Tuning a minibinder against a colicin E3-like ribonuclease domain

The target is a Pseudomonas protein containing a colicin E3-like ribonuclease domain, and the sequence used here may be just one domain of it. The binder is a helical miniprotein of 66 residues. All structures and outcomes here come from computational prediction, and none is measured.

Target sequence: MALLGRTPGGVLAGAKGVLPGNQTVAEFEKSLSRMPPGERVAQIKEAANNFSAAYGFTKDGKLSKLNGRDVYKGQDGNLYALDTQHGRFEVVSSKNGKHIGEVDFNLQKTKPSDKSGGHDLRLK

Starting binder: QAARMAAKVAKAERIFLALSPEEQQRMFEYYKSQREDHRENGIDDEDSKILEMKVEMMKKILEAQQ

Predicted starting complex, target first:
């Protein structure tokens, strides 16, 4: 085995069946930057659908239509708006629609709250 | 209603038990972090109370798997 310490199902791999193949989140995100926008959006939506099934998130159809993007309710009661450019979730309070932060498809926090309002969601 | 909250925790438990040990640890650490955010911001609504119960459920399961 000439591989530099690679193990099957390594610690940084995503949940089984979430990301295409056996990709890490970093590999998936890099692959997205090389895709045409339509393919990128489709791949991200498929991964998010698999993520929601694995981690018990539920897509909120009303909030999705209201905000023009896929919005999920997570197990913490927060809203998770899908970023179809980067393959991440913007985490938003379901109480006031204010942005809390960003997570990747491994639930690793990638950005703090954006207080500008640019990532807030409409609740009504 | 205590019954509604318990049902949500029971559903979360089934999802958690279906995850690999690595996924369980990530989920536990993430939801502990979300609980801390709620505590720091003074959030104590029903969703926050359910999250507290879910985090305690995860802790007990992980401790039992030593």
């Amino acid at each position: 085995m000439a591989l530099l310490g690679r193990t099957p199902g390594g610690v940084l791999a995503g949940a089984k069946g979430v990301l295409p193949g056996n990709q890490t989140v970093a590999e998936f995100e890099k692959s997205l930057s090389r895709m045409p926008p339509g393919e990128r959006v489709a791949q991200i939506k498929e991964a998010a659908n698999n993520f929601s099934a694995a981690y018990g998130f539920t897509k909120d159809g009303k909030l999705s239509k209201l905000n023009g993007r896929d919005v999920y309710k997570g197990q913490d009661g927060n809203l998770y708006a899908l970023d179809t450019q980067h393959g991440r979730f913007e985490v938003v309070s379901s109480k006031n629609g204010k942005h809390i932060g960003e997570v990747d498809f491994n639930l690793q926090k990638t950005k703090p709250s954006d207080k500008s309002g640019g990532h807030d969601l409409r609740l009504k | 209603q205590a019954a509604r909250m318990a049902a949500k925790v029971a559903k979360a438990e089934r999802i958690f038990l279906a995850l690999s040990p690595e996924e369980q640890q990530r989920m536990f650490e993430y939801y502990k972090s979300q609980r801390e955010d709620h505590r720091e911001n003074g959030i104590d609504d029903e969703d926050s109370k359910i999250l507290e119960m879910k985090v305690e459920m995860m802790k007990k399961i992980l401790e039992a798997q030593q």

The site includes the target's helical Ala54 and Tyr55, a strand surface bearing Tyr80, Val91, Ile100 and Val103, and loops carrying Ala15, Gln75, Asp76, Lys95 and Asn106 to Lys109. The binder's second helix makes most of the contacts, flanked by the first and third. Each mutant is built on the baseline, the best design so far, and compared with it.

With p.Ser33Asp, predicted binding is reduced. The binder's Ser33 hydrogen-bonds to the target's Lys109, whereas aspartate only grazes it. A carboxylate beside a lysine looks attractive, but no salt bridge forms, and the small hydroxyl seems the better fit.

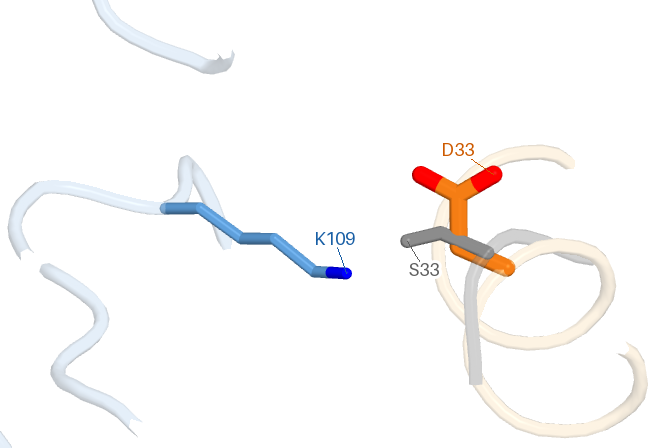
The p.Ser33Asp replacement beside Lys109, with the old side chain gray, the new one orange and target residues blue. Dashes in these pictures mark polar contacts in a single prediction; a bond that most other predictions lack is treated as absent in the text.

The p.Glu23Leu mutant has greatly improved predicted binding. Glu23, in the second helix, lay against the target's Ala15 and hydrogen-bonded to the Lys16 backbone; leucine just brushes Gly17 and Tyr55. Nearby, the binder's Ile15 gains contact with the target's Gly56, and its Leu19 with Ala54. Leucine's own contacts hardly explain the gain, but removing a charge may let this nonpolar patch settle. This mutant becomes the baseline.

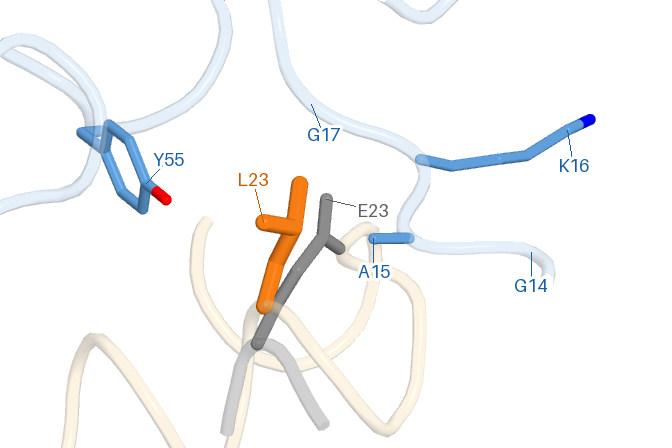
The p.Glu23Leu replacement with the target's Gly14 to Gly17 and Tyr55.

Introducing p.Gln34Trp reduces predicted binding. Gln34, further along that helix, hydrogen-bonds to the target's Asp76 and Lys109. Tryptophan gives up both bonds to rest against Val91, Ile100 and Lys109, and the binder's Lys54 loses a hydrogen bond to Gln75. In this setting the new packing apparently does not repay the polar losses.

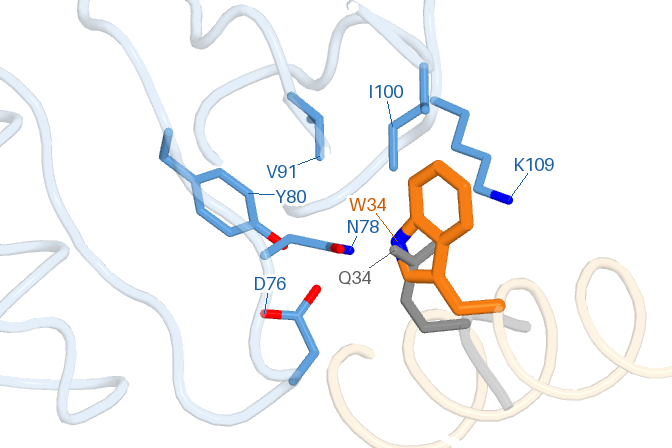
The p.Gln34Trp replacement among the target's Asp76, Val91, Ile100 and Lys109.

For p.Ala12Arg/p.Glu22Val, predicted binding is sharply reduced. Ala12, in the first helix, lightly touches the target's Gln75, while Glu22, in the second, has no stable partner. The mutant cannot be placed reliably on the target. Arginine may crowd the Gln75 loop and valine is a poor helix former, but their effects cannot be separated.

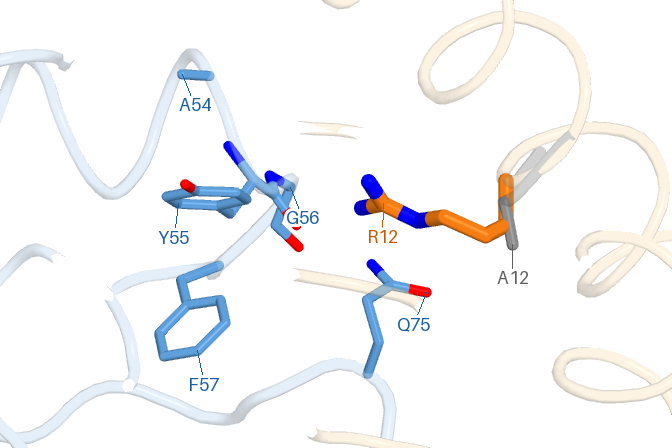
The p.Ala12Arg replacement, overlaid on the earlier design's pose, near the target's Tyr55, Gly56 and Gln75.

The pair p.Glu22Lys/p.Gln34Lys also greatly reduces predicted binding. The model finds no convincing binding mode, so there are no new contacts to read. Lysine at 34 would put a positive charge by the target's Lys109 and could not accept a hydrogen bond from it, though the charge reversal at 22 may matter too.

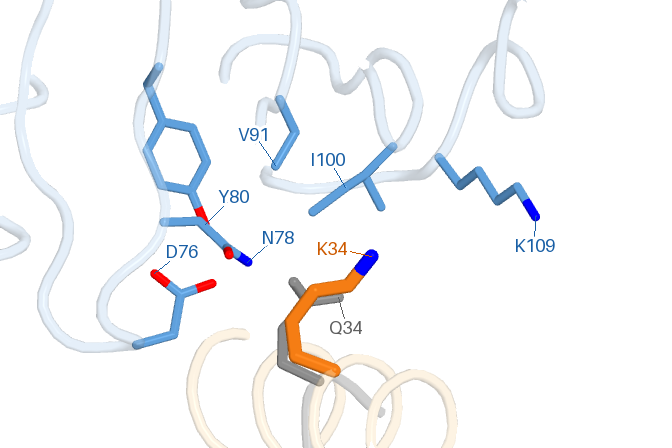
The p.Gln34Lys replacement with the target's Asp76, Asn78 and Lys109.

With p.Leu19Phe, predicted binding falls steeply. Leu19 sits in the loop between the first two helices, against the target's Ala54 and Tyr55. Phenylalanine is also hydrophobic, yet the binder's placement becomes uncertain, suggesting that this spot suits leucine's shape better than a broad, rigid ring.

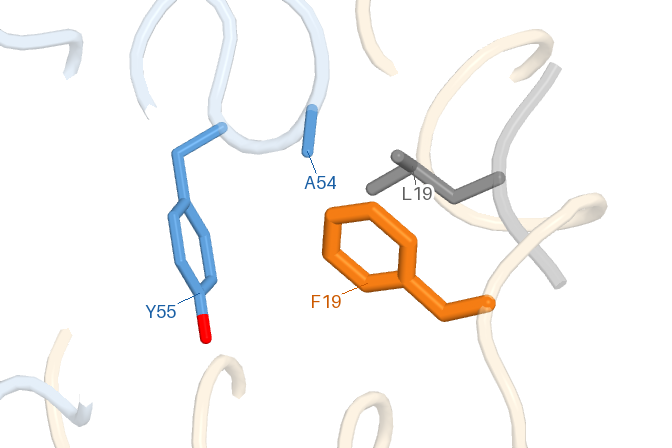
The p.Leu19Phe replacement beside the target's Ala54 and Tyr55.

Predicted binding is much reduced in p.Gln34Met/p.Asp47Glu. Methionine loses both of glutamine's hydrogen bonds and only skims the target's Asp76, Asn78 and Lys109. In the third helix, Asp47 forms a salt bridge with the target's Lys95 in the baseline, while glutamate merely leans on it. The binder's Lys54 again loses a bond to Gln75. Either replacement could account for the drop.

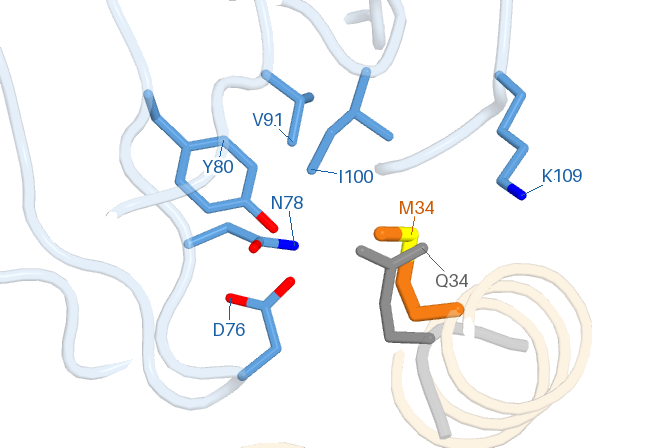
The p.Gln34Met replacement with the target's Asp76, Asn78 and Lys109.

The single replacement p.Tyr30Trp strongly reduces predicted binding. Tyr30, midway along the second helix, hydrogen-bonds to the target's Tyr80 and nestles against Tyr80, Val103, Leu107 and Lys109. Tryptophan keeps that bond and adds one to Asp76, but its packing shifts from Tyr80 and Lys109 toward Val91. The binder's Ser33 and Gln34 both lose their bonds to Lys109, and Gln34 swaps Asp76 for Asn78. The larger ring seems to upset the surrounding network.

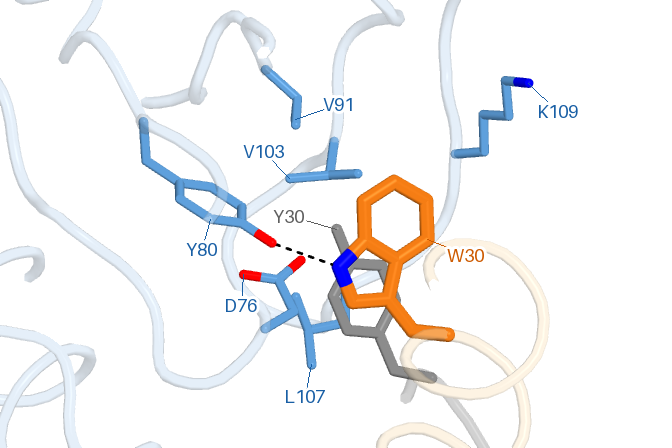
The p.Tyr30Trp replacement among the target's Asp76, Tyr80, Val91, Val103, Leu107 and Lys109.

With p.Glu22Ile/p.Tyr30Pro, predicted binding is again greatly reduced. No dependable complex emerges. Proline removes the ring and hydroxyl that meet the target's Tyr80 and is likely to kink the helix, although isoleucine at 22 may contribute.

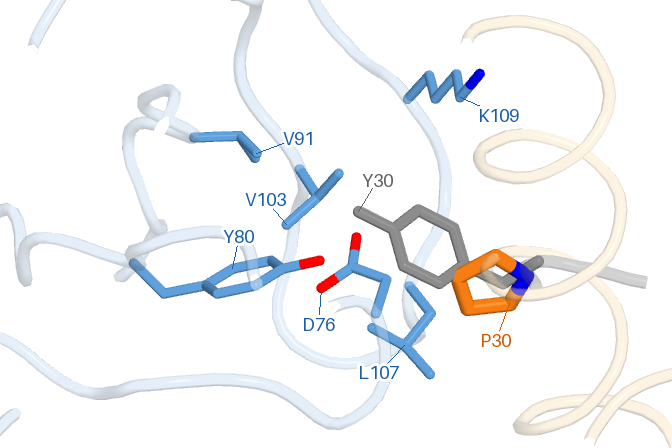
The p.Tyr30Pro replacement, overlaid on the earlier design's pose, facing the target's Tyr80, Val103 and Leu107.

On its own, p.Tyr30Gly severely reduces predicted binding. The binder again lacks a well-defined position. Glycine offers nothing to the target's Tyr80, Val103 and Leu107, and it favors helices poorly. Together with the tryptophan result, this suggests that tyrosine closely matches the space.

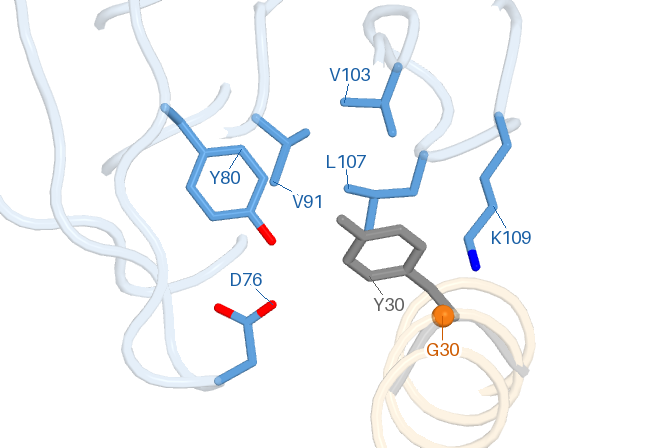
The p.Tyr30Gly replacement, overlaid on the earlier design's pose, facing the target's Tyr80, Val103 and Leu107.

The p.Asp45Asn/p.Asp47Glu mutant shows a large reduction in predicted binding. Asp45, in the loop before the third helix, and Asp47 both form salt bridges with the target's Lys95. Asparagine makes no lasting contact, and the longer glutamate pairs with Lys73 instead. Losing both links to Lys95 together is a plausible cause.

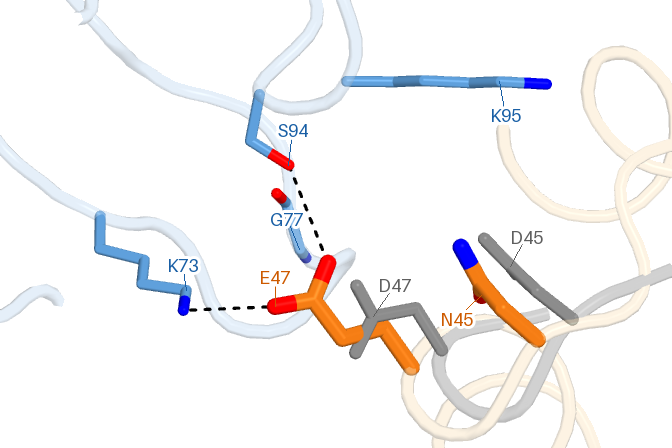
The p.Asp45Asn/p.Asp47Glu replacements near the target's Lys73 and Lys95.

For p.Glu22Tyr, predicted binding is markedly reduced. Where glutamate had no regular partner, tyrosine lies against the target's Ala15, Lys16 and Asn106 and hydrogen-bonds to Asn106. The binder's Leu23 and Arg26 gain contacts too, so the interface does not explain the loss. Glutamate may matter through its charge or by stabilizing the start of its helix.

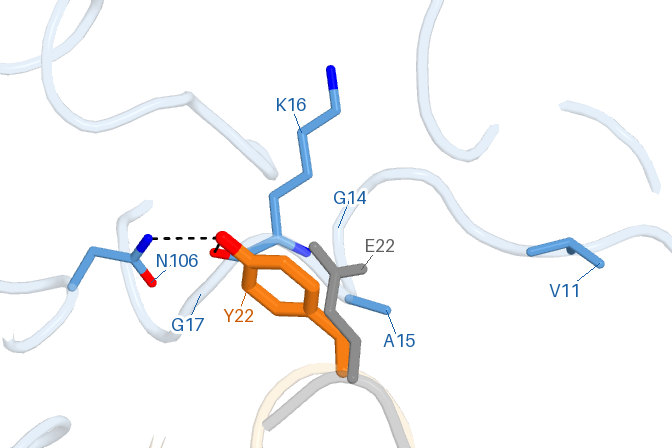
The p.Glu22Tyr replacement with the target's Ala15, Lys16 and Asn106.

Combining p.Leu19Trp/p.Leu23Gln greatly reduces predicted binding. Both leucines face the target's Tyr55, and without them the model cannot settle on an arrangement. Tryptophan may be too bulky at 19, as phenylalanine seemed to be, and glutamine returns polarity to 23; neither is tested alone.

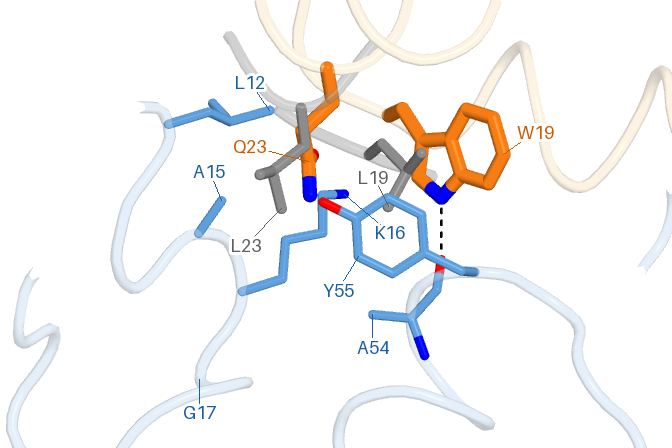
The p.Leu19Trp/p.Leu23Gln replacements near the target's Gly17, Ala54 and Tyr55.

Predicted binding drops heavily with p.Glu22Ile/p.Arg26Tyr. In the baseline, the second helix's Arg26 rests on the target's Asn106 and hydrogen-bonds to Gln108. The mutant has no trustworthy placement. Tyrosine lacks arginine's flexible reach, but every mutant altering Glu22 has fared badly, so position 26 cannot be singled out.

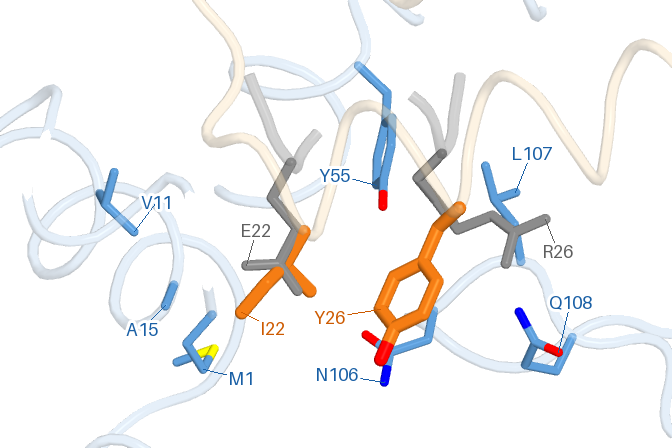
The p.Glu22Ile/p.Arg26Tyr replacements near the target's Ala15, Asn106, Leu107 and Gln108.

With p.Tyr31Phe/p.Asp47Asn, predicted binding is improved. Phenylalanine keeps the second helix packed against the target's Gln75 and Asp76, while dropping tyrosine's hydrogen bond to the Gln75 backbone. Asn47 gives up the Lys95 salt bridge and only grazes Ser94, and the binder's Ile15 gains contact with Gln75. Both lost polar links are evidently dispensable here, perhaps because they barely repay the cost of displacing water. Neither replacement can take sole credit, and both enter the baseline.

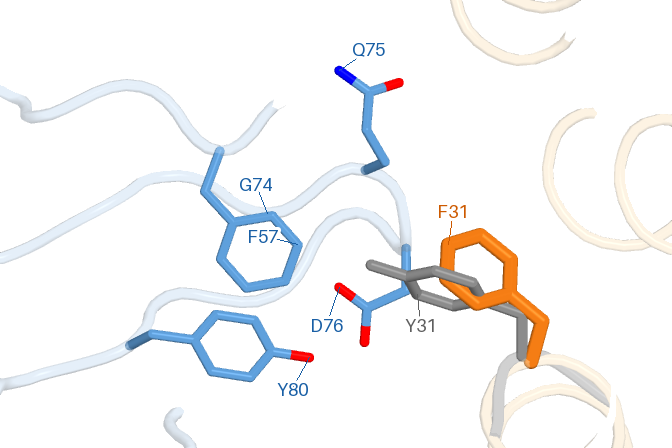
The p.Tyr31Phe replacement beside the target's Gln75 and Asp76.

The p.Ala12Thr/p.Gln34Trp mutant improves predicted binding. Threonine turns alanine's light touch on the target's Gln75 into a hydrogen bond. Tryptophan again covers Val91, Ile100 and Lys109, but now preserves the packing and hydrogen bond that glutamine made with Asp76. The binder's Leu23 closes onto Tyr55, while Asp37 loses its salt bridge with Lys109 and Lys54 loses a bond to Gln75. Tryptophan alone was unfavorable earlier, so the gain may come from threonine, from a better fit beside Phe31, or both. The pair is kept.

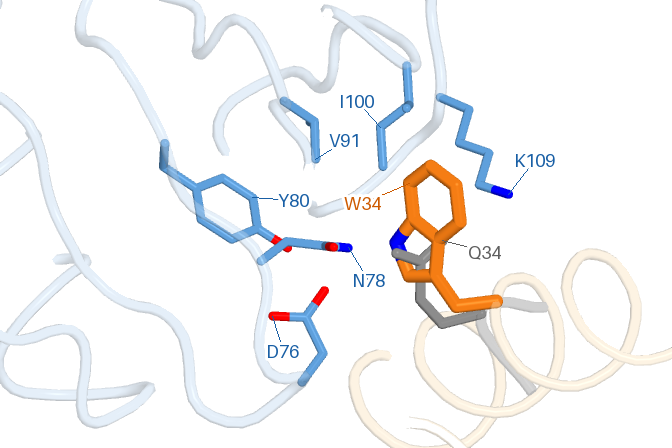
The p.Gln34Trp replacement among the target's Asp76, Val91, Ile100 and Lys109.

This mutant is the best design overall, carrying p.Ala12Thr/p.Glu23Leu/p.Tyr31Phe/p.Gln34Trp/p.Asp47Asn. Its interface is modelled with confidence, and its predicted binding is greatly improved over the start.

Final binder: QAARMAAKVAKTERIFLALSPELQQRMFEYFKSWREDHRENGIDDENSKILEMKVEMMKKILEAQQ

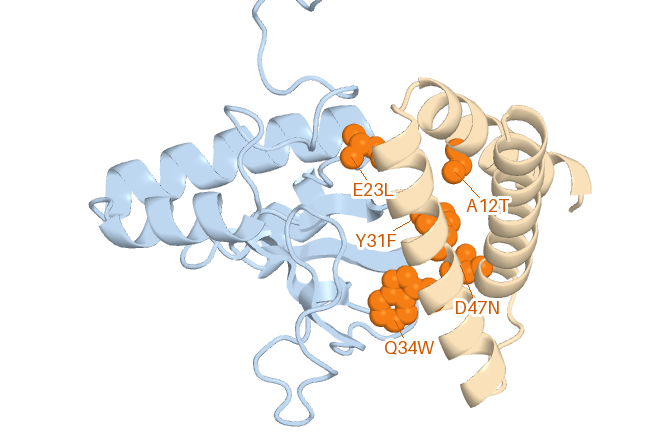
The whole final complex, with the target pale blue, the binder pale orange and side chains that differ from the start as orange spheres.

The predictions favor a binder that covers the target's Tyr55 region with moderately sized nonpolar side chains, here Ile15, Leu19, Leu23 and Met27. They favor tyrosine at 30 against the target's Tyr80, Val103 and Leu107, serine at 33 for Lys109, and Arg26 lying along Asn106 and Leu107. The target's Gln75 and Asp76 accept a small hydrogen-bonding residue at 12 and an aromatic ring at 31. Position 34 seems to need a side chain that hydrogen-bonds to Asp76, either glutamine or, in a suitable setting, tryptophan, which also reaches Val91 and Ile100.

The predictions argue against aromatic bulk at 19, glutamate at 23, aspartate at 33, and enlarging or removing the ring at 30. Glutamate at 47 appears only in unfavorable pairs, and Glu22 is best left alone despite having no steady contact with the target.